Researcher: The target is a DUF1987 domain-containing protein from Crocinitomix: MDVITEGSKRTPKIRADFDDGIIEISGISLPENAYDYFLPLHELLDNYITNPRERTTLNFKMEYLNTGSALSVRNLILKLNNKLPKGTLDVNWFYELDDIDILETGQELASLFDNCTFQYIEVDEF

The starting design is a 76-residue minibinder: DEEDEDDEYFRRRMRRFEERFRRYQERYREMKDETTDEEELEELDEFFMRYMQRLEYRFERRYQSFLERKAERRNQ

The two are predicted to dock like this:
Amino acid sequence: MDVITEGSKRTPKIRADFDDGIIEISGISLPENAYDYFLPLHELLDNYITNPRERTTLNFKMEYLNTGSALSVRNLILKLNNKLPKGTLDVNWFYELDDIDILETGQELASLFDNCTFQYIEVDEF
Amino acid sequence: DEEDEDDEYFRRRMRRFEERFRRYQERYREMKDETTDEEELEELDEFFMRYMQRLEYRFERRYQSFLERKAERRNQ
Repeated sequence: MDVITEGSKRTPKIRADFDDGIIEISGISLPENAYDYFLPLHELLDNYITNPRERTTLNFKMEYLNTGSALSVRNLILKLNNKLPKGTLDVNWFYELDDIDILETGQELASLFDNCTFQYIEVDEF
Repeated sequence: DEEDEDDEYFRRRMRRFEERFRRYQERYREMKDETTDEEELEELDEFFMRYMQRLEYRFERRYQSFLERKAERRNQ
């Protein structure tokens, strides 16, 4: 897994292994401009979807998402949901025990997509 | 001993909660010092309040669960 962005006090860490089709986003997302922050990943994904791996996995390990970040996450999943071959996208939504806000965010997102396997994975803590 | 393991688990969770709380207080202070836009300052204040409230709520639930397990063992 290669680090795309290391993250900061306000922004998540993004790691990817495009040879294995795995993308992972983790931490707190409170960027000043969520569109600008996620744009480089969108551009890398635009290239990836022209020759995707047999399976693609998105892992979300979020501690907090502001409204702009939630929209950016939705658009990122939507891109892959609409562009990848049928039945080849897995989305793993990780949440800490008792973190109802994060779990419900994932559930709301999952209702929007028809071409992915969306799973909720409980962890004790990140 | 199962009771010793549960006590140690809870103490570890308490230490991690305190470390996370302190870390995010520090992050909050630093972000405010680096931010001059009033709209962004309001977002940071909301973030800190909401995030800290969520952490406190989750810790309180774990603490109550721990006390319940401890009381049940004493009645046995």

How does it sit?

Modeller: Two helices lie across a largely acidic surface. On helix 1, binder R13 and R16 pair with target E125, and R20 with E96, while E30 and E34 pair with target K9. On helix 2, binder F47 rests against target I28, L30 and Y64, and R54 and R58 meet the acidic stretch from E96 to D101. All structures and binding changes here are computed, not measured. Each design is compared with the template, the best so far.

Researcher: Binder R16 pairs with target E125, and R58 with E96 and D99. Does R16W with R58Q make the association less stable?

Modeller: Yes, it is predicted to be less stable, with no reliable placement. Removing positive charges that face acids may be why.

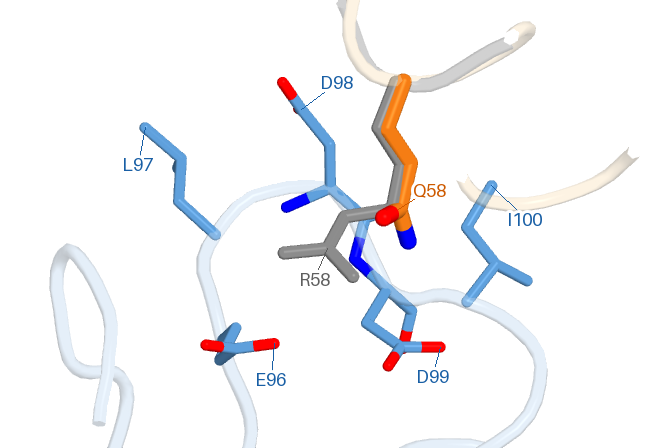
R58Q near target E96, D98 and D99, overlaid on the earlier pose, with the old side chain gray, the new orange and target residues blue. Each close-up shows one of several predicted models, with close polar atoms joined by dashes; some don't hold up in repeat predictions, and the text doesn't count them.

Researcher: Binder E19 has no steady contact, Y51 meets target E63 and Y64, and R54 pairs with D99 and D101. What do R16L, E19R, Y51K and R54N do to binding?

Modeller: They strengthen predicted binding, and this becomes the template. The pose shifts. Binder L16 lies against target D124 and E125, R19 takes over pairing with E125, and N54 touches I100. K51 pairs with D99, hydrogen-bonds to the E63 backbone and touches Y64. The charges seem better placed, though no edit can be credited alone.

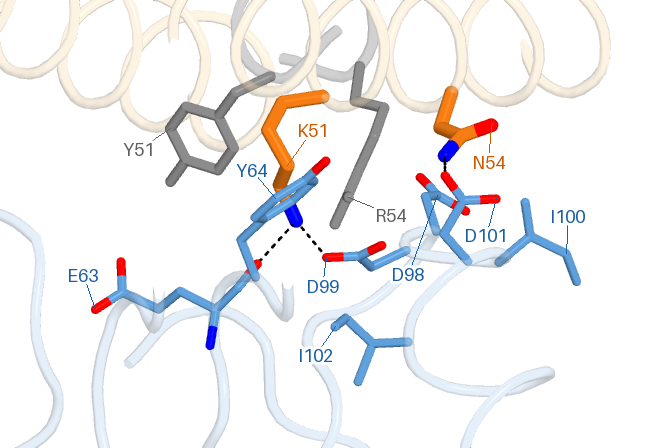
R54N and Y51K near target E63, Y64, D99, I100 and D101.

Researcher: Binder R23 now pairs with target E63, E96 and E125, R50 with D101, and R58 with D98. F47 keeps its hydrophobic patch. Should I expect R23M, F47I, R50F and R58D to boost binding?

Modeller: No, expect a steep decline, with no dependable pose. Stripping arginines and adding an acid probably suits this negative surface badly.

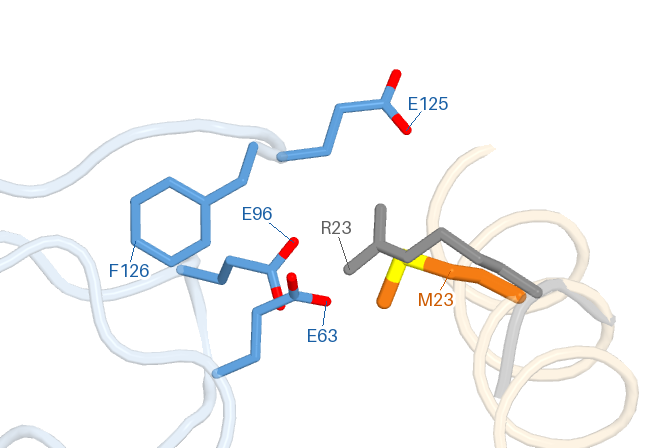
R23M near target E63, E96 and E125, overlaid on the earlier pose.

Researcher: Binder Y24 hydrogen-bonds to target E63 and E96, and R62 pairs with D98. Tell me if R23K, Y24R, N54H and R62K compromise binding.

Modeller: Yes, predicted binding is badly compromised, and the placement is uncertain. No positive charge is lost, so side-chain shape and hydrogen bonding may matter too.

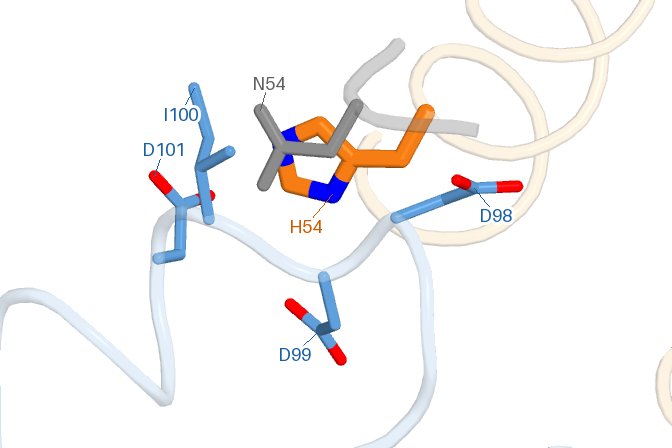
N54H beside target D98, D99, I100 and D101.

Researcher: Binder R50 and K51 both touch target Y64, N54 touches I100, and R58 pairs with D98. Are R50L, K51L, N54E and R58K gain-of-affinity edits?

Modeller: No, predicted affinity is about unchanged, but the pose is different. Binder E54 and K58 now meet target Y64, and the leucines only graze the region around L30. This says little about these edits in the template's pose.

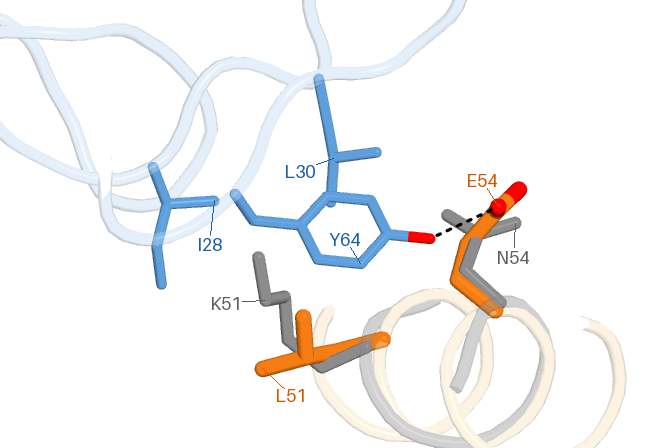
N54E and K51L near target I28, L30 and Y64, with the old binder overlaid on the new pose.

Researcher: Binder L16 and R19 flank target E125, while R20 pairs with E96 and bonds to the L97 backbone. Is the L16M, R19K, R20Q, R58M variant a weaker or stronger partner?

Modeller: Apparently neither, in the predictions. Binder K19 keeps the E125 salt bridge and M16 touches D124, while Q20 only brushes the target. M58 lies against D98 and I100, and binder R13 picks up a salt bridge to D98, perhaps compensating.

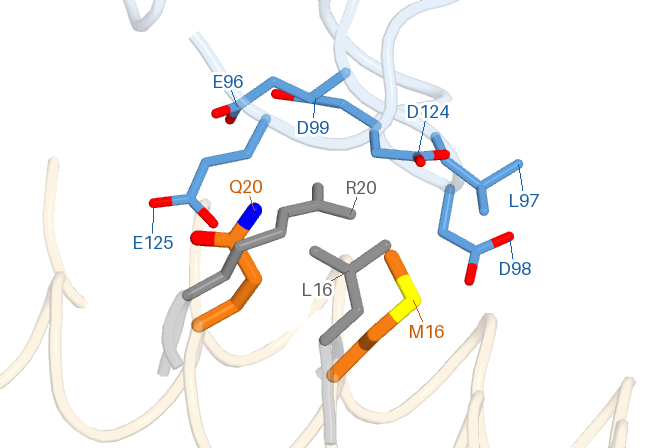
R20Q and L16M near target E96, L97, D124 and E125.

Researcher: Binder M31 lies against target K9 and R10, and R58 pairs with D98. Does M31Y with R58Q make the association less stable?

Modeller: Yes, the modelled association is less stable. Both keep their neighbours, but the D98 salt bridge goes, and binder Y24, R27 and E43 lose packing contacts. The bulkier tyrosine may disturb the fit, though glutamine could also be responsible.

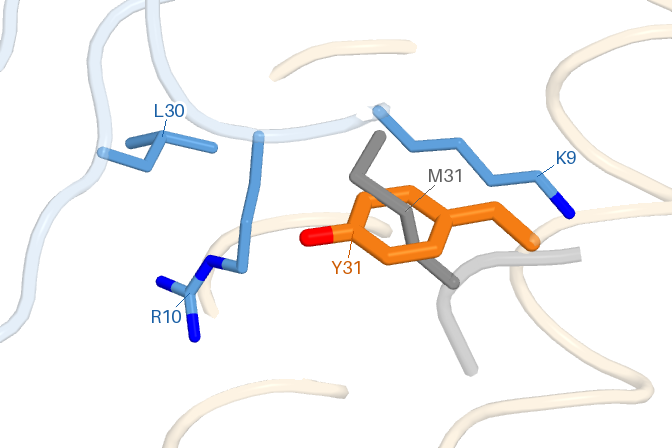
M31Y beside target K9, R10 and L30.

Researcher: Binder R20, K51 and R62 pair with target E96, D99 and D98 respectively, and F47 covers I28, L30 and Y64. What do R20E, F47I, K51M and R62Q do?

Modeller: They weaken predicted binding, and the pose shifts. Binder E20 sits near target E63 and E96, where repulsion is likely. M51 and Q62 make packing contacts but cannot form salt bridges, and I47 misses I28.

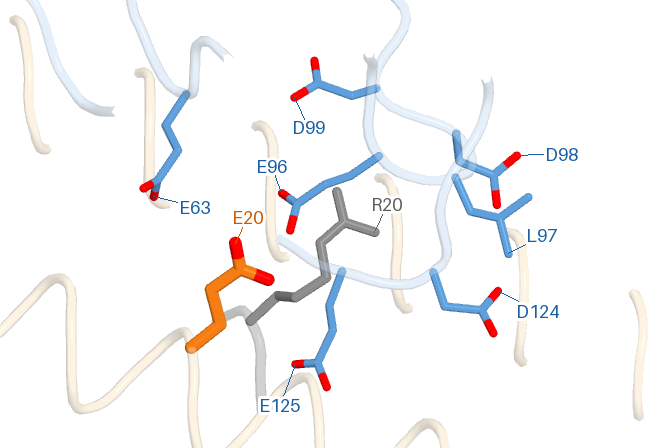
R20E near target E63, E96 and L97.

Researcher: Binder L16 touches target D124 and E125, and E30 grazes K9. Should I expect L16I and E30M, with F47L and R62Q, to boost binding?

Modeller: No, expect a decline. Binder I16 keeps its neighbours and M30 rests against K9, but L47 retains only Y64 and Q62 loses D98. The phenylalanine ring probably spans that hydrophobic patch better than smaller side chains.

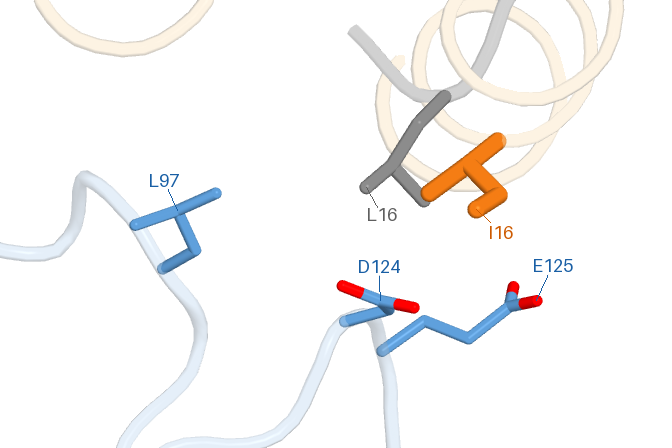
L16I beside target L97, D124 and E125.

Researcher: Binder R15 has no steady contact, and R58 pairs with target D98. Tell me if R15E with R58M compromises binding.

Modeller: It doesn't; predicted binding strengthens, and this becomes the template. Binder M58 stays against D98, F17 joins it, and E15 makes no steady contact. The salt bridge from position 58 seems dispensable here, but R58M also appeared in a neutral design, and the contacts don't clearly explain the gain.

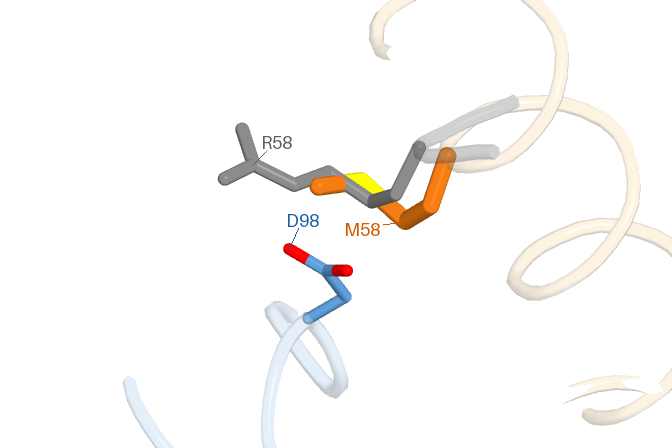
R58M beside target D98.

Researcher: Binder R27 touches target I28 and pairs with E63, while L55 has no steady contact. Are R27Y and L55I gain-of-affinity edits?

Modeller: Yes, predicted affinity improves, and both join the template. Binder Y27 lies against I28, M31 now reaches it too, and Y24 regains a hydrogen bond to E63. I55 makes no steady contact. A ring may suit hydrophobic I28, though I55 could help indirectly.

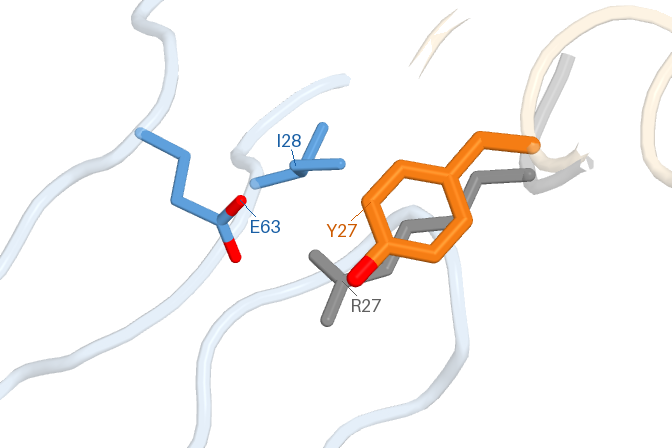
R27Y near target I28 and E63.

Researcher: Binder R12 grazes target D124, L16 touches D124 and E125, L44 touches R10, and K51 pairs with D99. Is the R12Y, L16Q, L44P, K51R variant weaker or stronger?

Modeller: Much weaker, it is predicted, with no trustworthy pose. Proline tends to break helices, so P44 in helix 2 is a suspect, though not isolated.

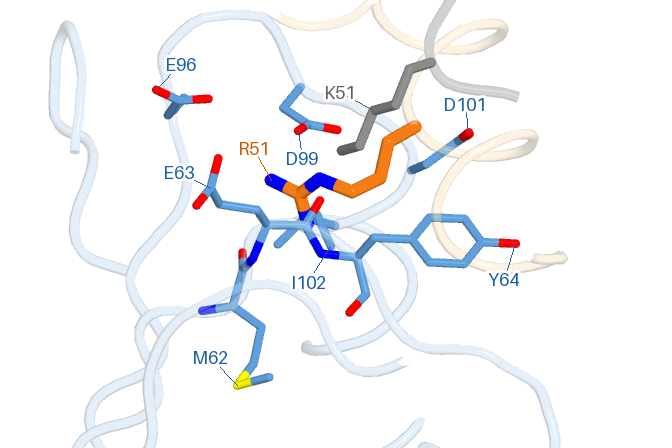
K51R near target E63, Y64 and D99, overlaid on the earlier pose.

Researcher: Binder N54 now hydrogen-bonds to the backbone of target D98, I100 and D101. Y24 bonds to E63, and E46 grazes Y64. Do L16Y, Y24N, E46F and N54H make the association less stable?

Modeller: Yes, far less stable in the prediction, which cannot place the binder reliably. Histidine may not reproduce asparagine's backbone bonds, and N24 may be too short for E63.

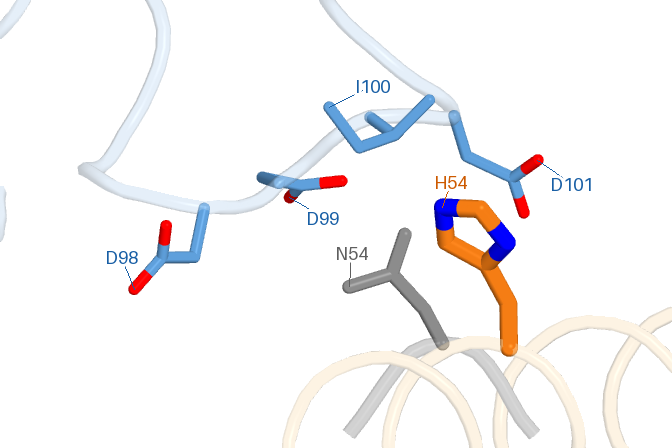
N54H beside target D98, D99, I100 and D101.

Researcher: Binder F17 touches target D98, R23 pairs with E63 and E96, Y24 bonds to E63, and Y27 covers I28. What do F17Y, R23K, Y24H and Y27K do?

Modeller: They greatly weaken predicted binding. Binder Y17 bonds to D98 and K27 pairs with E63, but K23 switches to E125, H24 scarcely reaches the acids, and I28 loses cover. The new polar contacts apparently cannot replace the old arrangement.

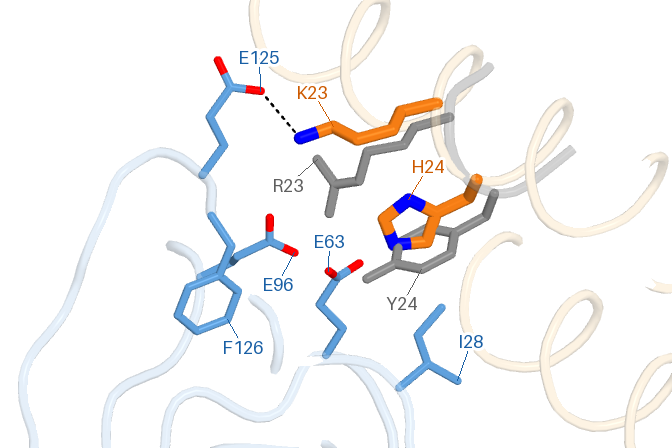
R23K and Y24H near target I28, E63, E96 and E125.

Researcher: Binder R22 has no steady contact, and L44 touches target R10. Should I expect R22K and L44I to boost binding?

Modeller: No, expect little change. Binder K22 stays out of the interface and I44 still touches R10, as seems natural for conservative edits.

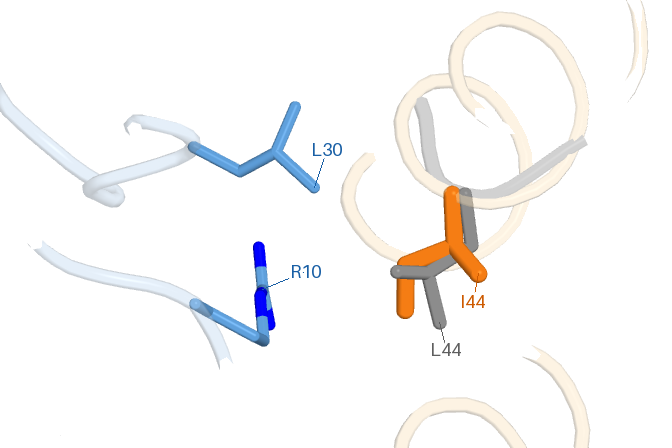
L44I near target R10 and L30.

Researcher: Binder R19 pairs with target E125, and R50 lies against Y64. Tell me if R19Y and R50T compromise binding.

Modeller: Yes, severely, by prediction. Both still touch their partners, but the E125 salt bridge goes, as does binder N54's bond to the D101 backbone. Lost positive charge is a plausible cause, and threonine also suits helices poorly.

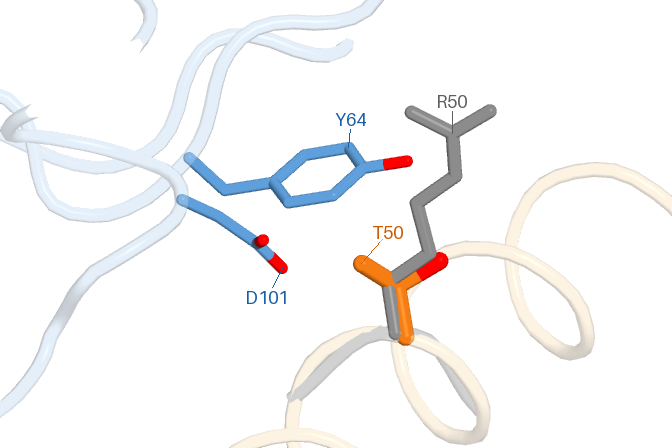
R50T near target Y64 and D101.

Researcher: Binder M58 touches target D98, and R62 pairs with it. Are M58H and R62Y gain-of-affinity edits?

Modeller: No, they reduce predicted affinity. Binder H58 touches D98 and I100, but Y62 finds no steady partner, and F17 and N54 lose contacts with D98. A looser hold on that aspartate may be the cost.

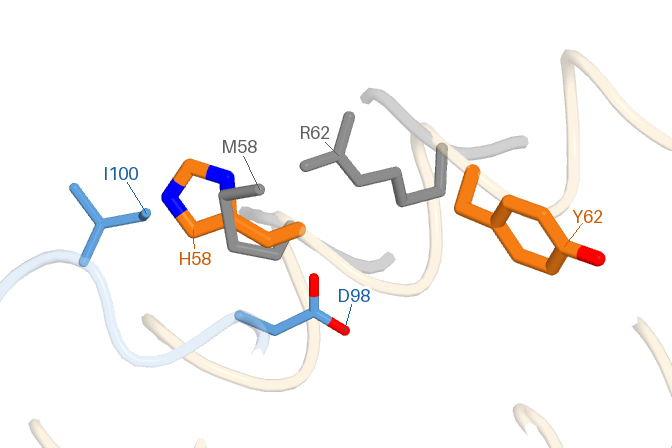
M58H and R62Y near target D98 and I100.

Researcher: Binder K51 pairs with target D99, bonds to the E63 backbone and touches Y64, while R62 pairs with D98. Is the K51M, R62H variant weaker or stronger?

Modeller: Much weaker, the predictions suggest. Binder M51 keeps only Y64, and H62 hydrogen-bonds to D98. Neutral contacts seem a poor substitute for salt bridges to this acidic loop.

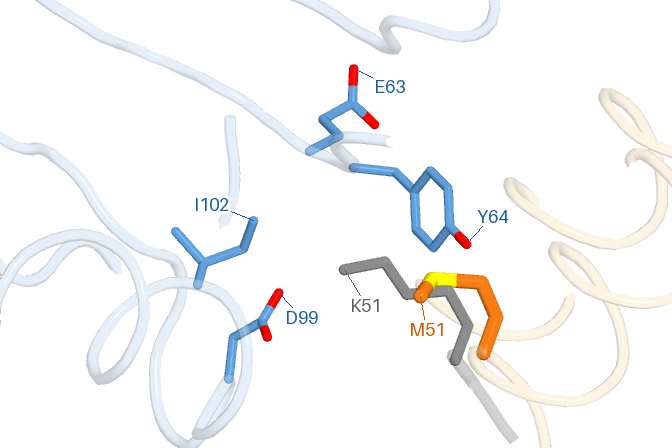
K51M near target E63, Y64 and D99.

Researcher: Which design is best overall?

Modeller: The template carrying R15E, R16L, E19R, R27Y, Y51K, R54N, L55I and R58M. It is predicted to bind far better than the start, with a confidently modelled interface: DEEDEDDEYFRRRMELFERRFRRYQEYYREMKDETTDEEELEELDEFFMRKMQNIEYMFERRYQSFLERKAERRNQ

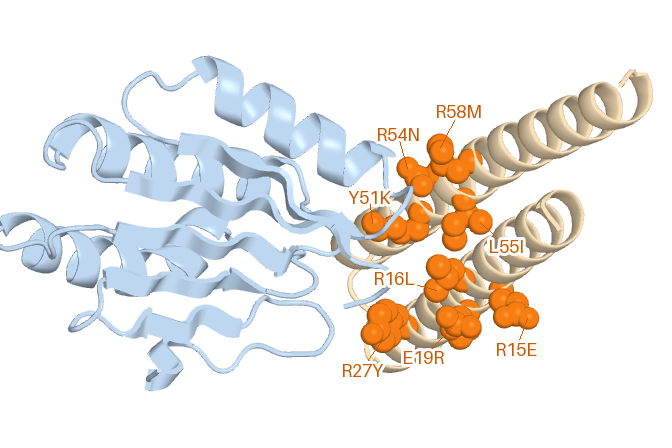
The final complex, with the target pale blue, the binder pale orange and side chains that differ from the start as orange spheres.

Researcher: What does this target want from a binder?

Modeller: Edits always came in groups, so each preference is an inference. The predictions favor well-placed positive side chains: arginine or lysine at binder 19 for target E125, R23 for E63 and E96, K51 for D99, and R62 for D98. They favor Y24 bonding to E63 and a compact N54 bonding to the backbone around I100.

For packing, they favor binder F47, Y27 and M31 over the target's I28, L30 and Y64 patch and neighbouring K9 and R10, with L16 against D124 and E125, and M58 against D98. Binder E30 and E34 complement target K9.

They disfavor acids facing the E96–D99 stretch, smaller side chains at binder 47, histidine at 54 and proline within a helix. Keeping the charge is no guarantee either: every design that replaces R23 or R62, even with lysine, is predicted to bind worse.